User: The target is a bacterial nitrogen regulatory protein of the P-II family.

Target sequence: MTLPKHPRTLLVIIAEAALEKSLARDVRRLGAHGYTVYDVRGAGHSGIREGSWEADRSIEMKVICEAEVADRIAAHVLAEYGANFGLSLFFAAVDVLRPGKY

Starting nanobody, numbered sequentially: QVQLVESGGGLVQPGGSLRLSCAASRSISDALLLGWYRQAPGKERESVASHFVGGFLYYADSVKGRFTISRDNAKNTVYLQMNSLKPEDTAVYYCTTFGRGSIPLSWGQGTQVTVSS

Backbone model:
């Protein structure tokens, strides 16, 4: 007997802390049911990074949602903020037990 | 590269309407995002409306109910119907595309919309 697992996408957004309120609003408006945010610190590659998401405080936002929703969020976030702010986005496949929450 | 050319801007009185067009040099049928953004003097560029693949639509609160984004894949054109225009809608309007696969994020040169008496 195994737990009933349902596939979803985990979208991770690492960004300047100044973007937190905007990102939180964007992810909800684009179809996410929720998100989690952490304050983070990290070291980037010397002399290679575009923009400075490490310049001050950074956050990591996690969104678990349907793949189509994750794609919308990522596209919007890159278009809205990608030119002027430090950003990193990546995706992972995850399983959830309560699919209605994600 | 995708070339984007906006048109349809102009001077209009409050309460008036304009329809903006954005002609793309390549097919937009696979575009993940087709969007309209605007930048008013002294302000940062802000999202106005977006049309995502699959038909999901996004509107900024300030334009919801007044503006309608649409697309015509056969003409490779995105439209923004702007009704009940207000002075605060005055800005340069840009269209953008971001495609699935290999289409990079692209921006047009903009079209001016001025709403004033």
């Amino acid at each position: 007997m195994t737990l009933p697992k349902h596939p979803r996408t985990l979208l991770v957004i690492i960004a300047e802390a100044a973007l937190e309120k905007s990102l939180a609003r964007d992810v909800r408006r684009l179809g996410a049911h929720g998100y989690t945010v952490y304050d983070v610190r990290g070291a980037g590659h010397s002399g290679i990074r575009e923009g400075s998401w490490e310049a001050d405080r950074s956050i990591e936002m996690k969104v678990i949602c349907e793949a189509e929703v994750a794609d919308r969020i990522a596209a919007h976030v890159l278009a809205e903020y990608g030119a002027n702010f430090g950003l990193s986005l990546f995706f992972a496949a995850v399983d959830v037990l309560r699919p209605g929450k994600y | 590269q995708v070339q984007l050319v906006e048109s349809g801007g102009g001077l209009v009185q409050p309460g008036g309407s304009l329809r903006l067009s954005c002609a793309a040099s390549r097919s937009i049928s696979d575009a993940l995002l087709l969007g309209w953004y605007r930048q008013a003097p002294g302000k940062e560029r802000e999202s106005v409306a977006s049309h995502f693949v699959g038909g999901f639509l996004y509107y900024a609160d300030s334009v919801k109910g007044r503006f309608t984004i649409s697309r015509d894949n056969a003409k490779n054109t995105v439209y923004l119907q702007m009704n009940s225009l207000k002075p605060e809608d005055t800005a340069v309007y840009y269209c953008t595309t971001f495609g699935r696969g290999s289409i990079p994020l692209s921006w047009g040169q903009g079209t001016q919309v001025t709403v004033s008496s």

Reply: All structures and binding effects here are computed, and none has been tested experimentally.

User: What happens to the nanobody with L33V in CDR1 plus V53I and Y58W in CDR2?

Reply: Computed binding goes down sharply. In the starting design, binder L33 rests on target A75, V53 grazes E68, and Y58 hydrogen-bonds to R29 while lying against R29, L30 and H76. The variant has no reliable placement on the target. Tryptophan may be too bulky at 58, but the three mutations can't be judged separately.

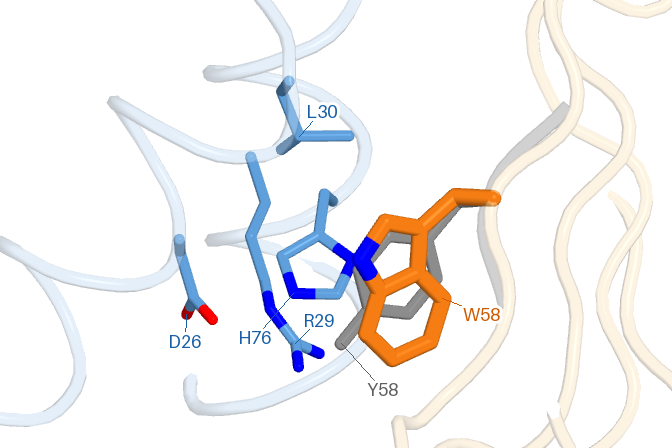
Y58W is overlaid on the earlier pose near target R29, L30 and H76, with the old side chain gray, the new one orange and target residues blue. Throughout, dashed lines are the polar contacts of just the one model drawn; the text goes by what most predictions agree on, which may be fewer bonds.

User: And F98Y with L105S, both in CDR3?

Reply: Predicted affinity is far lower than for the start. Binder F98 and L105 cover a nonpolar stretch of target helix, the first at A75 and L78, the second at A79. Both mutations bring hydroxyl groups to a surface with little to hydrogen-bond to, which may be why no dependable pose emerges.

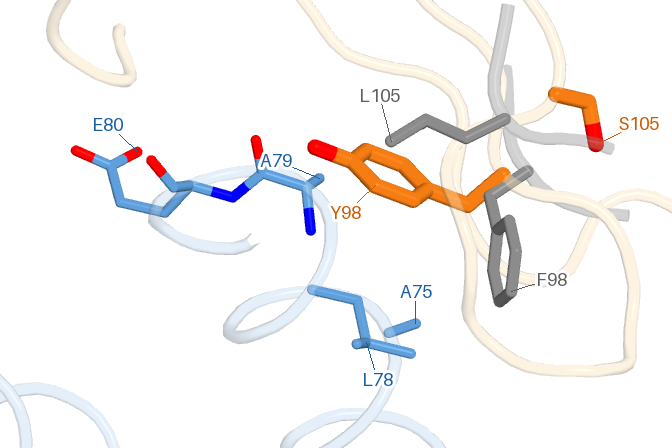
F98Y and L105S are shown on the earlier pose beside target A75, L78 and A79.

User: What about F52L, Y58G and L105V?

Reply: Computed binding drops steeply, and the model can't place the nanobody with confidence. Each mutation shrinks a contacting side chain: F52 against target L30 and R72, Y58 against R29, L30 and H76, and L105 against A79. Together they probably remove too much nonpolar surface.

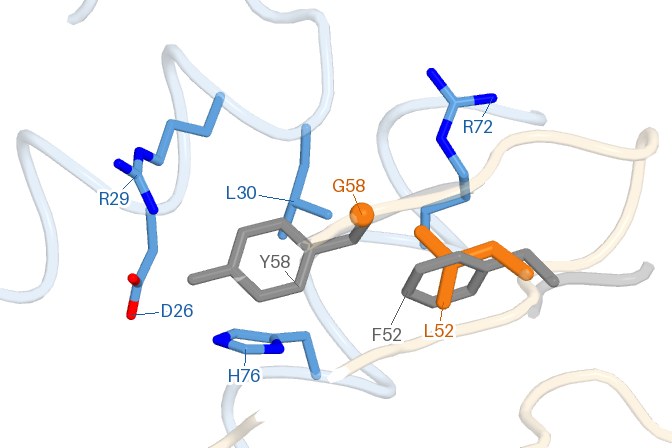
F52L and Y58G are overlaid on the earlier pose near target R29, L30, R72 and H76.

User: How does Y58L do alone?

Reply: Predicted affinity is higher, making this the best design so far. Leucine keeps the packing on target R29 and L30 but gives up tyrosine's hydrogen bond to R29 and its contact with H76. Binder D61 also loses its salt bridge to R29. Lost contacts don't explain a gain, though a compact nonpolar side chain may simply fit better against L30 and the arginine's hydrocarbon stem.

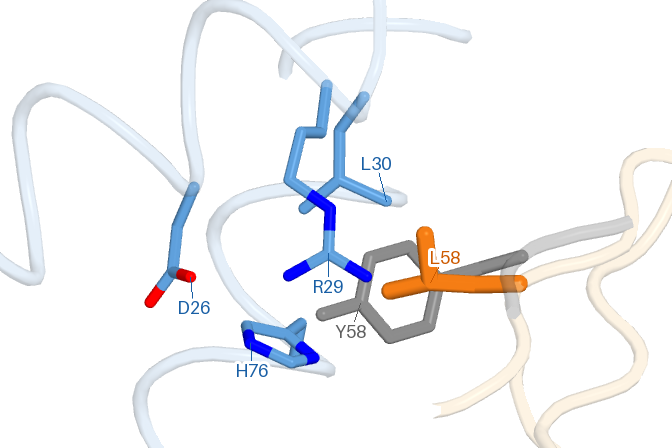
Y58L is shown with target D26, R29, L30 and H76.

User: With Y58L carried forward, what do L58M and L105V do?

Reply: They lower the predicted affinity, so L58 and L105 stay. Methionine reaches target H76 as well as R29 and L30, and valine still touches A79, while a salt bridge from binder R100 to target D71 disappears. Methionine's flexibility or valine's shorter reach could be responsible. Touching an extra residue doesn't guarantee an improvement.

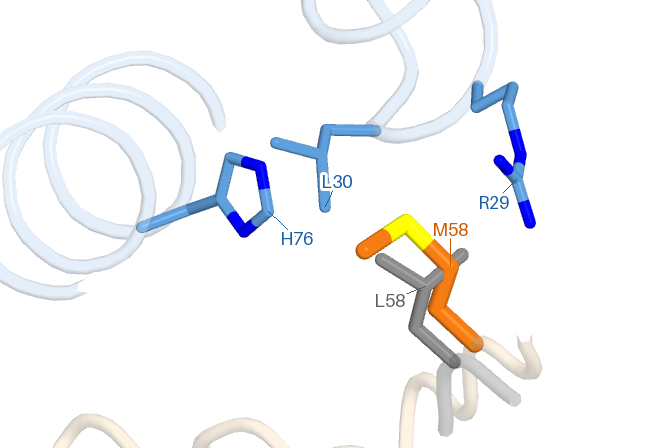
L58M is shown beside target R29, L30 and H76.

User: What about L32I in CDR1 with F98L and G99R in CDR3?

Reply: Computed binding goes up, and this becomes the best design so far. Binder L32 only brushes target D71 and A75, whereas I32 settles against D71. L98 keeps phenylalanine's contact with A75 but not with L78, which binder L105 now picks up. R99 makes no lasting contact, and the R100 salt bridge to D71 is lost here too, so it seems dispensable. The nonpolar side chains may fit the helix better, but no single mutation can take the credit.

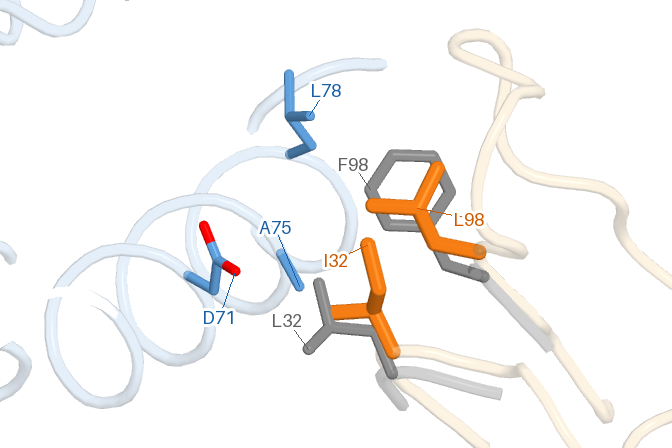
F98L and L32I are shown with target D71, A75 and L78.

User: Building on that, what do F52D and L105W give?

Reply: Predicted affinity is much lower, with no trustworthy pose. In the best design so far, binder F52 lies against target L30, R72 and H76. Aspartate could in principle pair with R72, but it can't replace the ring's broad nonpolar face. Tryptophan may also crowd the place L105 fills at L78 and A79.

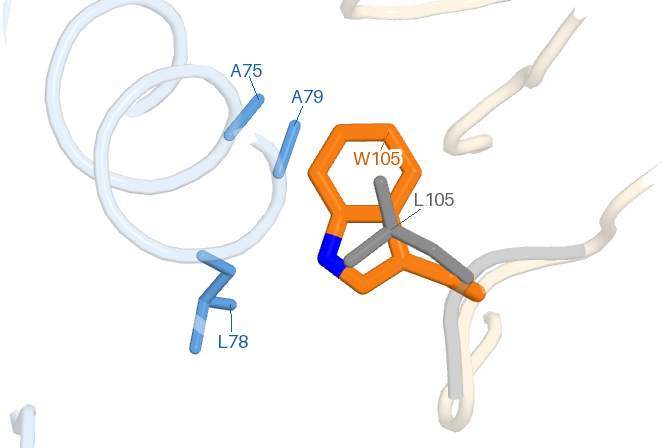
L105W is shown near target A75, L78 and A79.

User: And V53S in CDR2 with P104R in CDR3?

Reply: Computed binding goes up, so both join the best design so far. The contacts don't show why: S53 only skims target E68, as valine does, and neither proline nor arginine at 104 touches the target consistently. A change in loop shape or overall charge is possible, but that is conjecture.

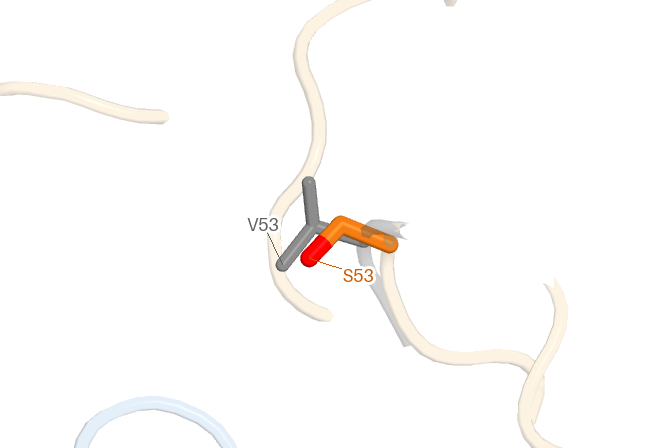
V53S is shown with no target residue close enough to be drawn.

User: What follows from adding G54P, L98A and L105F?

Reply: The result is a large fall in computed binding. P54 presses on target E68, which glycine hardly reaches, and F105 keeps leucine's contacts with L78 and A79. However, A98 loses hold of A75, and the binder's framework residue Y37 comes away from A79 and E80. Alanine likely leaves a gap, though proline's rigidity or phenylalanine's bulk could also contribute.

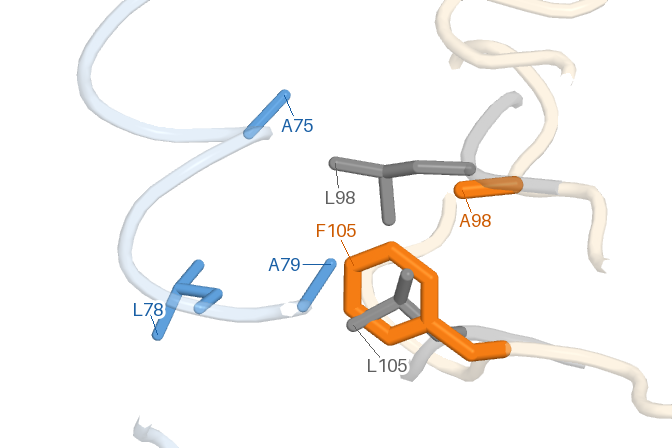
L105F and L98A are shown beside target A75, L78 and A79.

User: What does F56W do by itself in CDR2?

Reply: Predicted affinity is essentially unchanged, and F56 stays. Tryptophan keeps phenylalanine's packing on target L30 and R72, extends to R29 and G31, and hydrogen-bonds to the R29 backbone. The position seems to have room for a larger aromatic ring, but the added contacts bring no clear benefit.

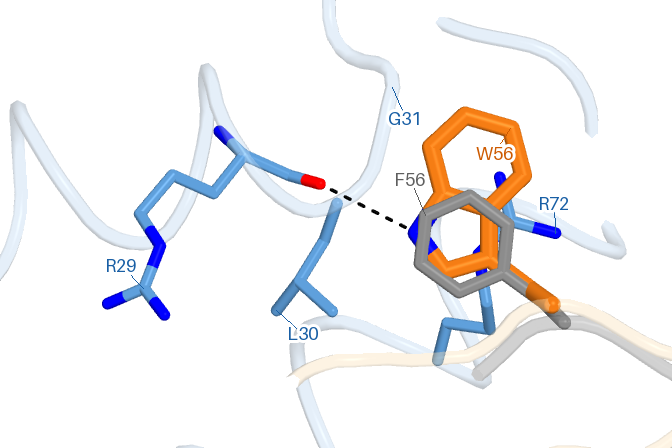
F56W is shown with target R29, L30, G31 and R72.

User: How about F52I with L58F?

Reply: Computed binding goes down a long way, and the pose becomes uncertain. Binder F52 and L58 both lean on target L30, with F52 also covering R72 and H76, and L58 covering R29. Both positions stay hydrophobic, but the ring and the branched side chain trade places, which suggests that shape matters here too.

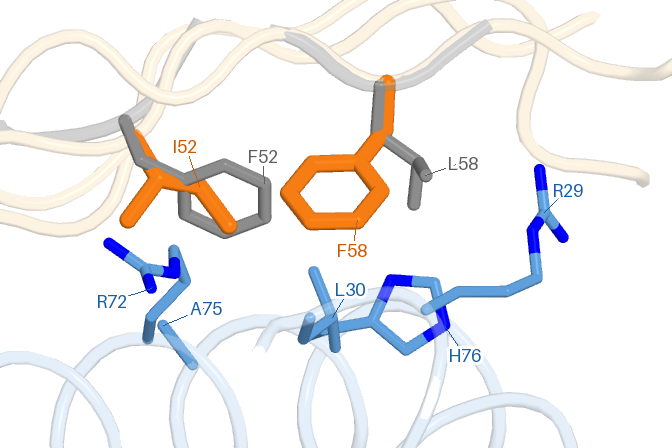
L58F and F52I are overlaid on the earlier pose near target R29, L30, R72 and H76.

User: And G54M with L105W?

Reply: Predicted affinity is far lower. Binder G54 sits at the fringe near target E68, and L105 rests on L78 and A79, but the variant finds no convincing pose. Both variants containing W105 behave this way, so its bulk is a reasonable suspect, although each carries another mutation.

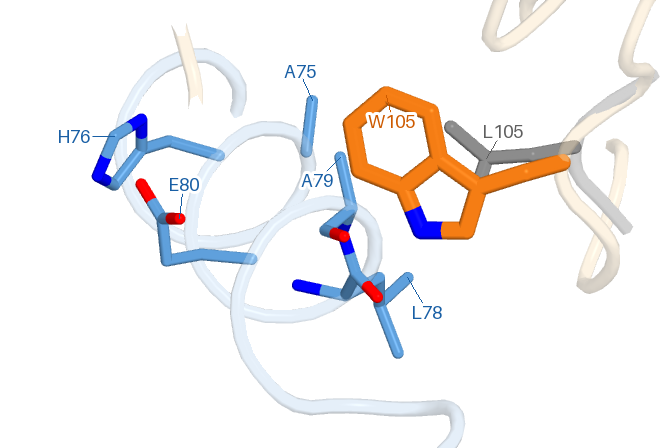
L105W is shown on the earlier pose near target A75, L78, A79 and E80.

User: What about I32V, F52K and L58Y?

Reply: Computed binding falls heavily, and the nanobody is modeled in a different pose. V32 lies on target A18 and F85 instead of D71. K52 leaves L30, R72 and H76 to form a salt bridge with E16, hydrogen-bond to the N84 backbone and touch F85. Y58 has no stable contact, losing leucine's hold on R29 and L30. Placing a positive lysine beside R72 may disfavor the original site, and the new contacts don't appear to compensate.

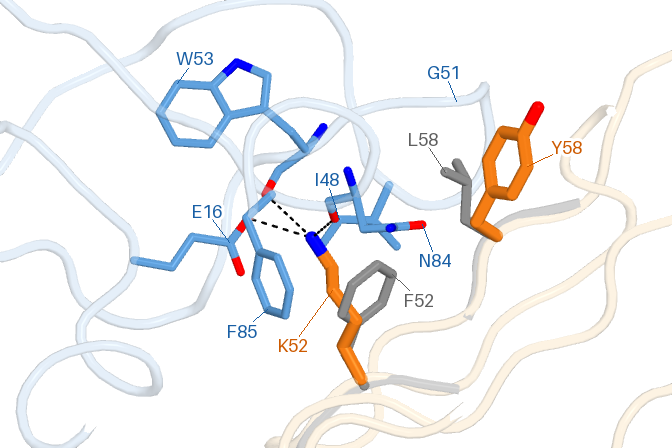
F52K and L58Y are shown near target E16, N84 and F85, with the old binder laid onto the new pose.

User: What happens with F52L, L58K and L98I?

Reply: Predicted affinity is again much lower. L52 keeps target R72 and H76 but loses L30, and K58 trades R29 and L30 for H76, while I98 still meets A75. Elsewhere, binder Y37 leaves E80, Y59 loses its backbone hydrogen bond to R29, and D61 loses a salt bridge to R25. New contacts from binder I32 to A75, S47 to E80 and the S53 backbone to R72 don't make up for this. Uncovering L30 and putting a positive charge near R29 are plausible causes.

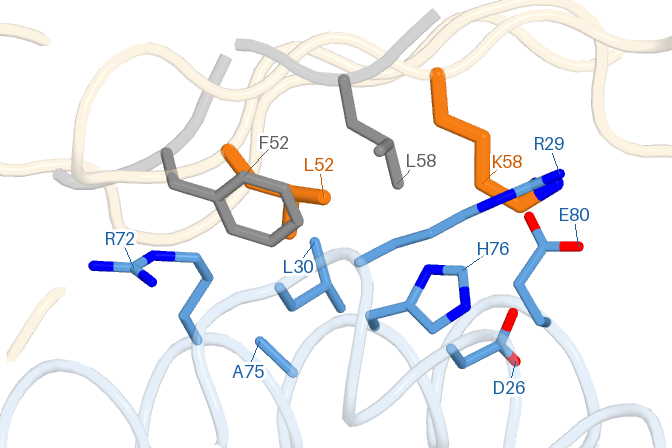
F52L and L58K are shown with target R29, L30, R72 and H76.

User: And S53T with F56D?

Reply: Computed binding goes down markedly, with no well-defined pose. Binder S53 has only slight contact with target E68, so the likelier cause is the loss of the F56 ring from L30 and R72. As at 52, a variant offering aspartate to R72 in place of an aromatic ring fares poorly in the predictions.

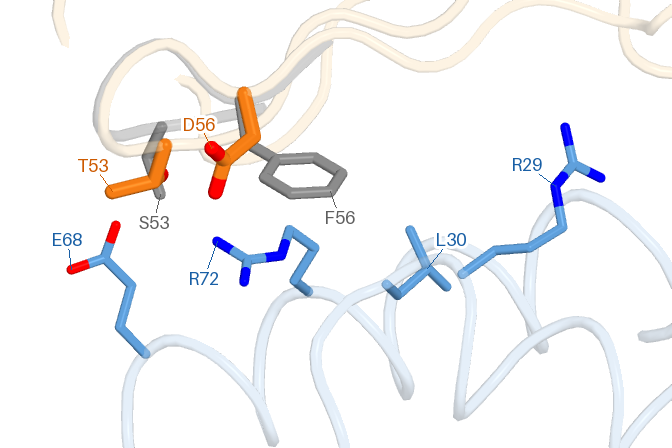
F56D and S53T are overlaid on the earlier pose near target L30, E68 and R72.

User: What do F56Q and L98W do?

Reply: They leave predicted affinity far lower. Q56 still touches target L30 and hydrogen-bonds to R72 instead of packing against it. W98 covers L78 as well as A75, while binder L105 loses L78 and Y59 loses its backbone hydrogen bond to R29. Binder S53 gains a hydrogen bond to E68, and R100 gains salt bridges to E68 and D71. Such exposed polar pairs compete with water and may be worth less than the packing that is disturbed.

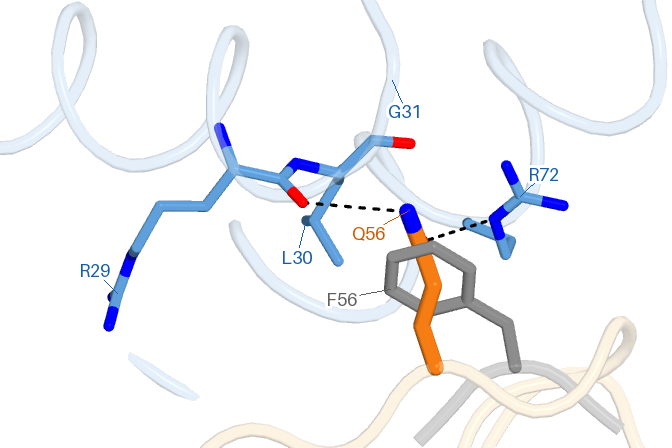
F56Q is shown beside target R29, L30, G31 and R72.

User: Which design comes out best overall?

Reply: It is the one carrying L32I, V53S, Y58L, F98L, G99R and P104R. Its predicted affinity is far higher than the start's, with moderate confidence in the modeled interface.

Final sequence: QVQLVESGGGLVQPGGSLRLSCAASRSISDAILLGWYRQAPGKERESVASHFSGGFLLYADSVKGRFTISRDNAKNTVYLQMNSLKPEDTAVYYCTTLRRGSIRLSWGQGTQVTVSS

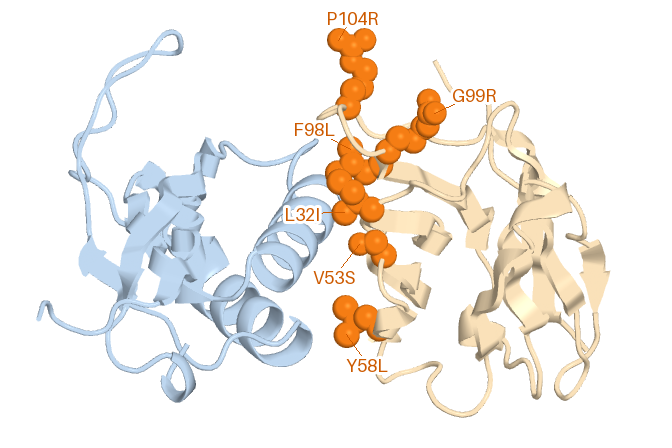
The whole final complex has the target in pale blue, the binder in pale orange and the side chains that differ from the start as orange spheres.

User: What does this target want from a binder?

Reply: The predictions favor well-fitted nonpolar side chains on its helices. Around target R29, L30, R72 and H76, they favor phenylalanine at binder 52, an aromatic ring at 56, and leucine over tyrosine at 58. Along target D71, A75, L78 and A79, they favor medium-sized aliphatic residues: I32, L33, L98 and L105. Binder Y37 on A79 and E80, the Y59 backbone on R29, and D61 paired with R25 complete the interface. S53, R99 and R104 come with predicted gains but have no clear role in the contacts.

The predictions disfavor variants that replace F52, put charged or polar residues at 56, put lysine at 58, or make L98 or L105 much smaller or larger. Those warnings come from combined mutations, so each is tentative. Overall, they favor keeping target L30 and the A75 to A79 stretch snugly covered over adding hydrogen bonds or salt bridges.